Designing a nanobody against a Mucilaginibacter FAS1 domain

The site on this FAS1 domain-containing protein from Mucilaginibacter posed a problem of polar chemistry. Asparagines and charged side chains lay among a few hydrophobic ones, across helix, strand and loop. Polar groups give up water when a binder covers them, and that cost is repaid only if suitable partners arrive at the right distance and angle.

Target sequence: MKKLLFMLFIVTASGGLCAQKSFAQAPVLLSGINDESDYYKFAALVRSAGIEADLKTAGTYTSLAPHNVLFRNMAPEKLDSLQNDKAKLAMVLKAHIIKGKFTKADIIKKLSLGKGKATLTNLLGQPLKLSLGADKALVVTDIKGNKANFLKFDITDPQGVIHGIDNVLMIGK

Starting nanobody: QVQLVETGGGLVQPGGSLRLSCTASGFTSSSTGSTWYRQAPGKQRELVAVIGNGGARTNYTDSVRGRFTISRDNTKNMVYLQMNSLKPEDTAVYYCNVQNGDSWGQGTQVTVSS

All structures and binding outcomes here were computed predictions, with no affinity measurements behind them. Residues are numbered sequentially along each chain, not by an antibody scheme.

In the starting model, the binder's CDR2 lay against the target's helical V69, R72 and N73, while CDR3 reached the strand residues N146, K147 and N149. The binder's framework residues Y37 and L47 covered target L151 and D166. Each variant was made from, and compared with, the best design so far, called the working design.

Variant 1. G101H placed an imidazole ring in CDR3, where the glycine backbone had hydrogen-bonded to target N149. Predicted affinity was essentially unchanged. The histidine only grazed N149, and binder N59 lost its hydrogen bond to the backbone of target V69. There seemed to be room for the ring but little for it to do, and the starting sequence remained the working design.

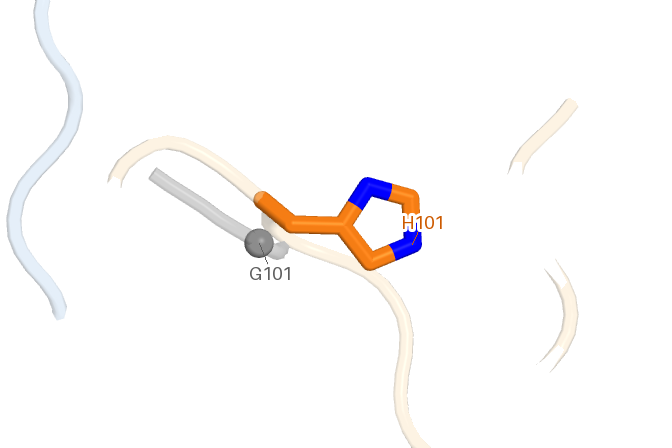
G101H, with no target residue near enough to draw; close-ups show the old side chain in gray, the new one in orange and target residues in blue. Each close-up shows one of several predicted models, with close polar atoms joined by dashes; the text goes by what most predictions agree on, which may be fewer bonds.

Variant 2. D102N neutralized a CDR3 aspartate that had formed a salt bridge with target K147 and a backbone-to-backbone hydrogen bond with target A134. The change was predicted to impair binding and was dropped. The asparagine rested on target V139 and K147 but made neither polar interaction. Those losses may have contributed, although this comparison could not separate the role of charge from that of loop placement.

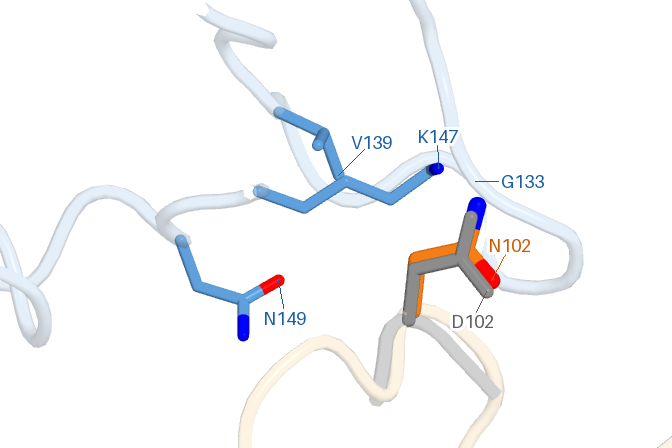
D102N beside target G133, V139, K147 and N149.

Variant 3. S103H enlarged a CDR3 serine that had only brushed A134, in a target loop. This variant outperformed the start in silico and became the working design. The histidine packed against A134, plausibly because its ring spanned a gap that serine could not. Over in CDR2, binder N59 exchanged its hydrogen bond to the V69 backbone for one to target R72, and the backbone of binder Y60 also bonded to R72, so the benefit may not have been purely local.

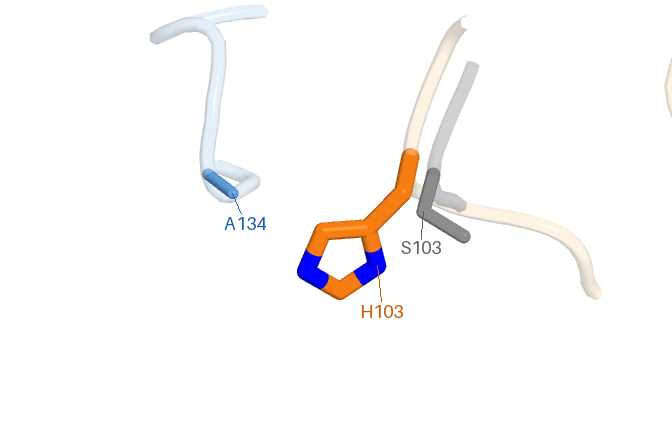
S103H beside target A134.

Variant 4. V50P and G101R were made together. In CDR2, V50 had packed against target V69 and N73, while in CDR3 the G101 backbone had bonded to target N149. Predicted affinity decreased sharply, and the pair was discarded. No reliable binding pose emerged. Proline might have distorted the strand leading into CDR2, or arginine might have been repelled by target K147, but neither change was tested alone.

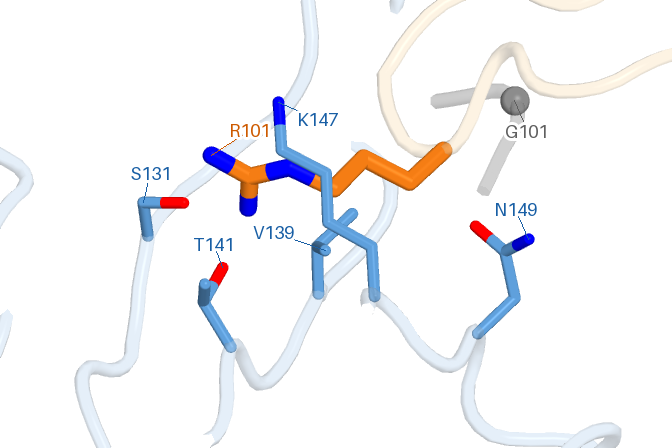
G101R laid onto the earlier design's pose, near target S131, V139, T141, K147 and N149.

Variant 5. N59L replaced a CDR2 amide with a hydrocarbon of similar size. The asparagine had nestled against target V69, R72 and N73 and hydrogen-bonded to R72. The change was computed to be strongly unfavorable and was not kept. The nanobody could no longer be placed with confidence. Leucine cannot accept a hydrogen bond, so it probably covered polar groups on the helix without satisfying them.

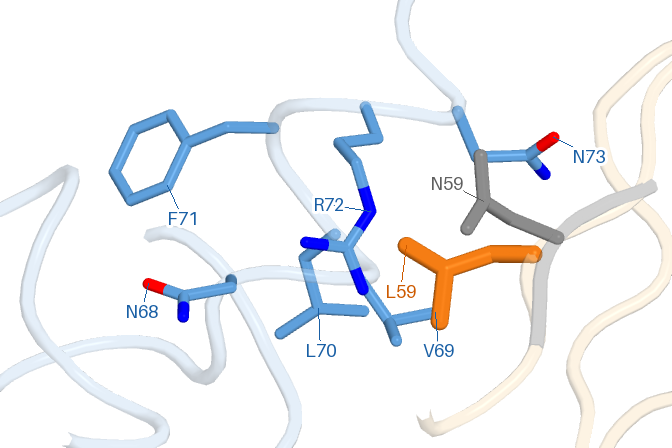
N59L laid onto the earlier design's pose, among target residues including V69, R72 and N73.

Variant 6. G101S and H103S put serines at the CDR3 positions that had bonded to target N149 through the backbone and packed on target A134, respectively. The variant underperformed the working design by a wide margin in silico and was set aside. Its pose was too uncertain to interpret. Reversing the earlier histidine substitution presumably cost something, and serine at 101 may have added to that cost, but their shares were unknown.

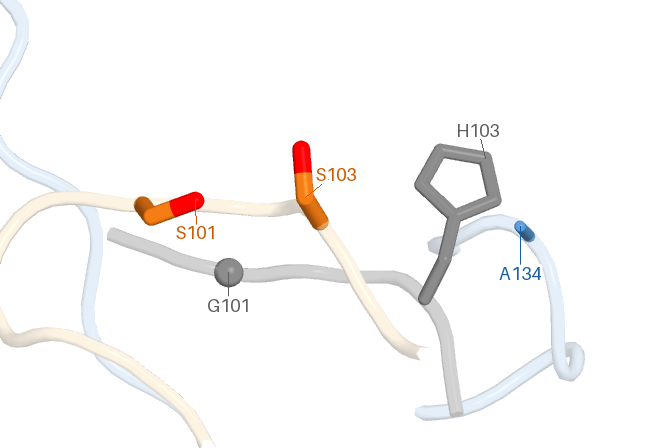
G101S and H103S, with target A134 drawn.

Variant 7. G52V added a branched side chain to a CDR2 glycine that had made only glancing contact with target N73. It was predicted to impair binding severely, and the working design kept its glycine. No trustworthy complex was obtained. Valine branches right next to the backbone, so it may have crowded N73 or strained the shape of the loop.

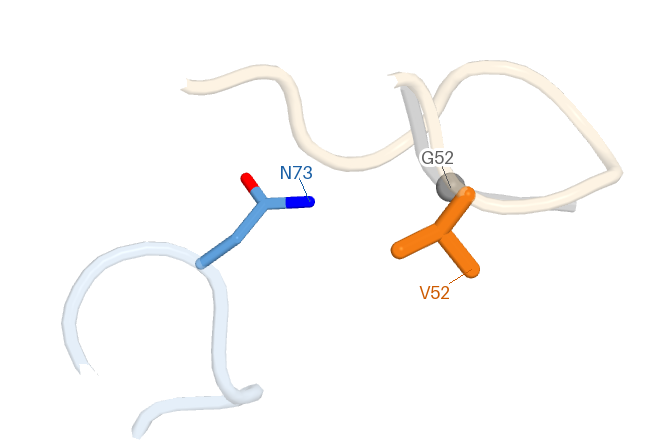
G52V laid onto the earlier design's pose, beside target N73.

Variant 8. N100G removed a CDR3 side chain. The asparagine had packed against and hydrogen-bonded to target N146, and had also bonded to the backbone of target K147. Predicted affinity decreased steeply, so the change was rejected. Glycine merely skimmed target K147, A148, N149, D166 and N167. Binder N59 regained its bond to the V69 backbone, but packing was lost between binder Y37 and target L151, V50 and target N73, and R57 and target A75. Such scattered losses suggested that N100 helped seat the whole nanobody.

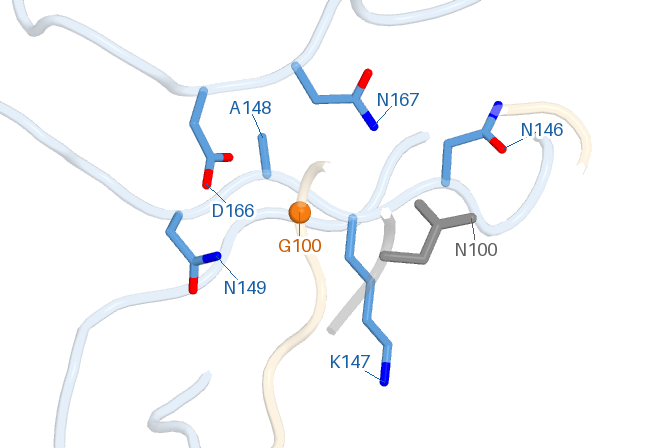
N100G near target N146, K147, A148, N149, D166 and N167.

Variant 9. R57Q shortened and neutralized a CDR2 arginine that had hydrogen-bonded to the backbone of target N73 and lain against N73 and A75. This was computed to be highly unfavorable, and arginine was retained. The model gave no dependable pose. Glutamine can donate hydrogen bonds too, but it may have lacked the reach or charge to engage that backbone.

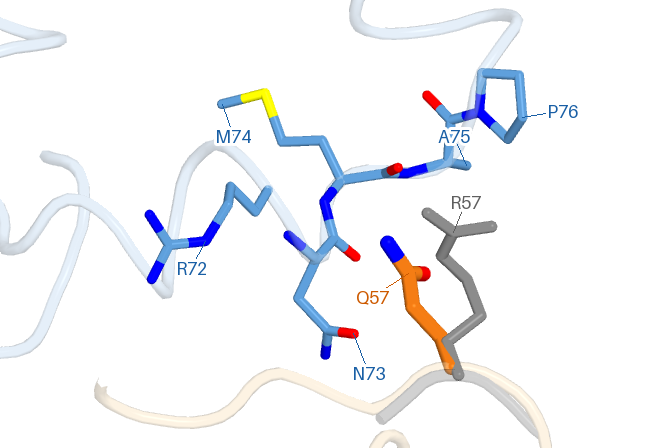
R57Q laid onto the earlier design's pose, beside target R72 through P76.

Variant 10. R57G took away the same side chain altogether, the one that had met target N73 and A75. The variant underperformed badly in silico and was not carried forward. Its placement on the target was unresolved. Glycine offered no side chain for bonding or packing, and it may also have loosened CDR2.

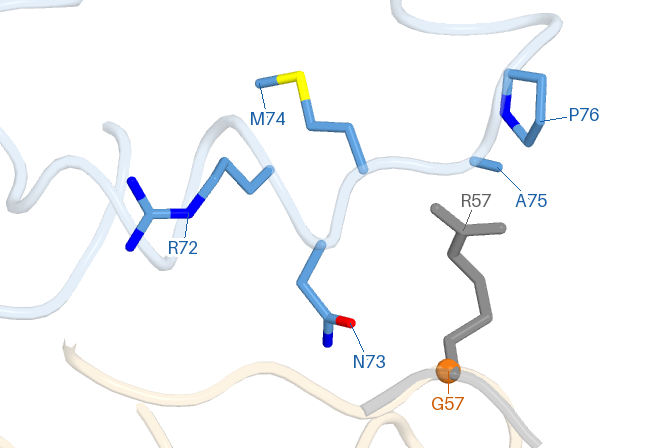
R57G laid onto the earlier design's pose, beside target R72 through P76.

Variant 11. R57Y set a large aromatic residue in place of the arginine at target N73 and A75. Predicted affinity decreased greatly, and the working design stood. Again there was no credible pose. Taken with glutamine and glycine, tyrosine suggested that neither bulk nor a hydrogen-bond donor was enough, and that the site favored arginine's long, flexible chain and charged tip.

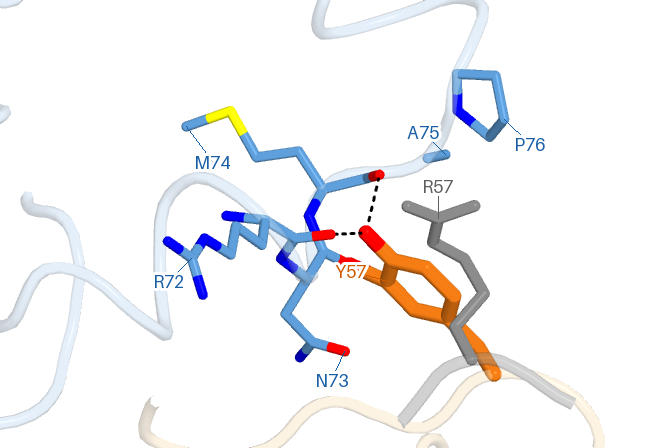
R57Y beside target R72 through P76.

Variant 12. N59I substituted isoleucine for the CDR2 asparagine that had bonded to target R72 and packed on V69, R72 and N73. The change was predicted to impair binding heavily and was abandoned. The binding mode could not be established. Since two differently branched hydrocarbons had fared alike, the missing amide was the simplest explanation.

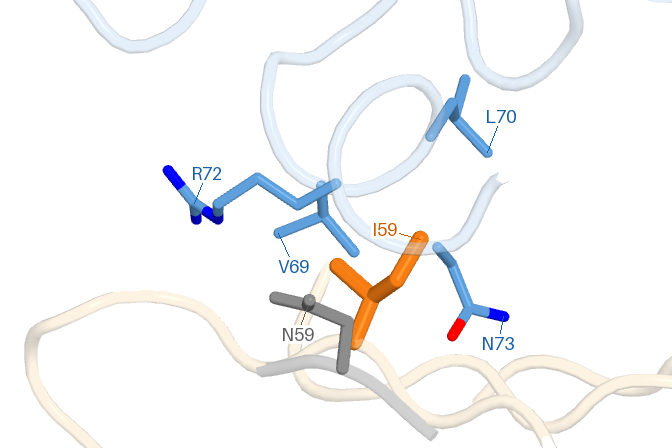
N59I laid onto the earlier design's pose, near target V69, L70, R72 and N73.

Variant 13. G52S gave a small hydroxyl-bearing side chain to the CDR2 glycine that had just grazed target N73. Predicted affinity increased, and this became the working design. Serine itself still hardly touched N73, but binder R57 now also packed against target M74. The effect was probably indirect: serine may have steadied the loop while being small enough to fit where valine apparently had not.

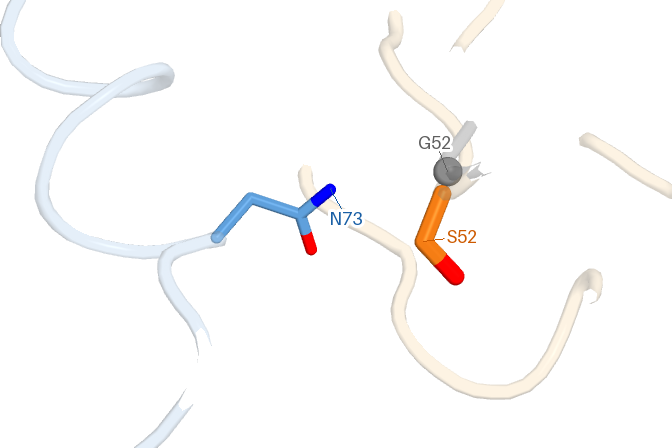
G52S beside target N73.

Variant 14. N59I returned, this time with Q99M. N59 had held its contacts with target V69, R72 and N73, whereas Q99 in CDR3 had only lightly touched target N167. The combination was computed to be very unfavorable and was discarded. No convincing pose was found. N59I alone had behaved similarly in the earlier background, so little could be learned about methionine except that it brought no rescue.

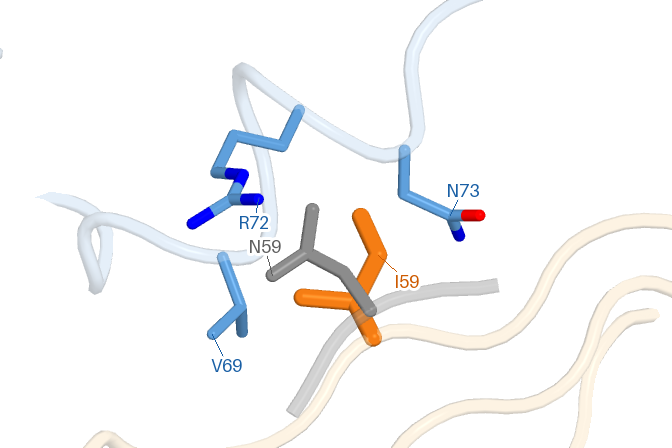
N59I, from the variant also carrying Q99M, beside target V69, R72 and N73.

Variant 15. Q99N trimmed one methylene from the CDR3 glutamine at the edge of target N167. Predicted affinity decreased markedly, and glutamine stayed. The asparagine made no consistent target contact. Its neighbor N100 lost both its packing on target N146 and its bond to the K147 backbone, and binder R57 no longer packed on target M74. Q99 may therefore have mattered mainly by positioning CDR3.

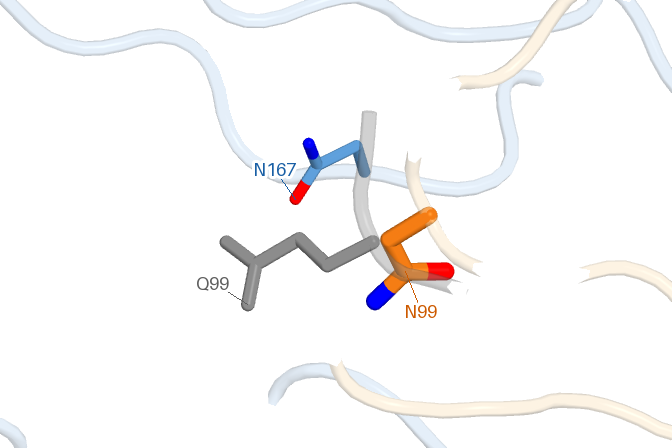
Q99N near target N167.

Variant 16. N53D and D102T were made together. N53 in CDR2 had no persistent target contact, while D102 in CDR3 had packed on target V139 and K147 and formed a salt bridge with K147. The pair was predicted to improve binding and was adopted. D53 also stayed clear of the target. T102 kept the packing without the salt bridge, and binder N100 lost its packing on target N146. These contacts did not explain the gain, and neither change could be credited alone, but a negative charge at 102 was evidently dispensable in this background.

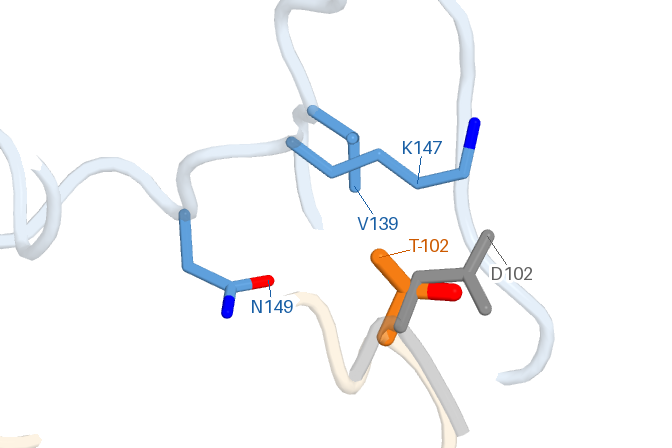
D102T beside target V139, K147 and N149.

That variant was the best design overall. It carried G52S, N53D, D102T and S103H, had a confidently modelled interface, and far outperformed the start in silico.

Final nanobody: QVQLVETGGGLVQPGGSLRLSCTASGFTSSSTGSTWYRQAPGKQRELVAVISDGGARTNYTDSVRGRFTISRDNTKNMVYLQMNSLKPEDTAVYYCNVQNGTHWGQGTQVTVSS

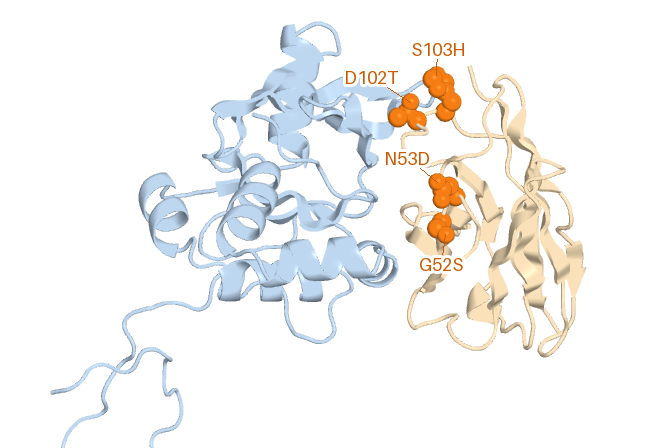
The final complex, with the target in pale blue, the binder in pale orange and side chains that differ from the start as orange spheres.

For this target, the predictions favored well-placed polar side chains in both contacting loops. In CDR2, they favored arginine at 57, bonding to the target's N73 backbone and lying along N73, M74 and A75, and asparagine at 59, bonding to target R72. Beside these, V50 packed on target V69 and N73, and position 52 did best with a small serine.

In CDR3, they favored asparagine at 100, which in the final model bonded to the target's K147 backbone and N167, with glutamine next to it at 99. G101 bonded to target N149 through its backbone, and histidine there brought no gain. Histidine was preferred over serine at 103. Threonine at 102 lay against target V139 and K147, though it was tested only together with D53.

The binder's framework completed the modelled interface, with Y37 on target L151 and D166, L47 on H67, V69 and L151, Q44 on F153, W104 on N149, and R45 in a salt bridge with D135. None of these was varied, nor was binder R65, which sat close to the like-charged target R72.

The predictions argued against hydrophobic replacements for N59, exchanging R57 for glutamine, glycine or tyrosine, valine at 52, asparagine at 99 or 102, and glycine at 100. They favored keeping the main hydrogen-bonding side chains intact and making modest changes around them.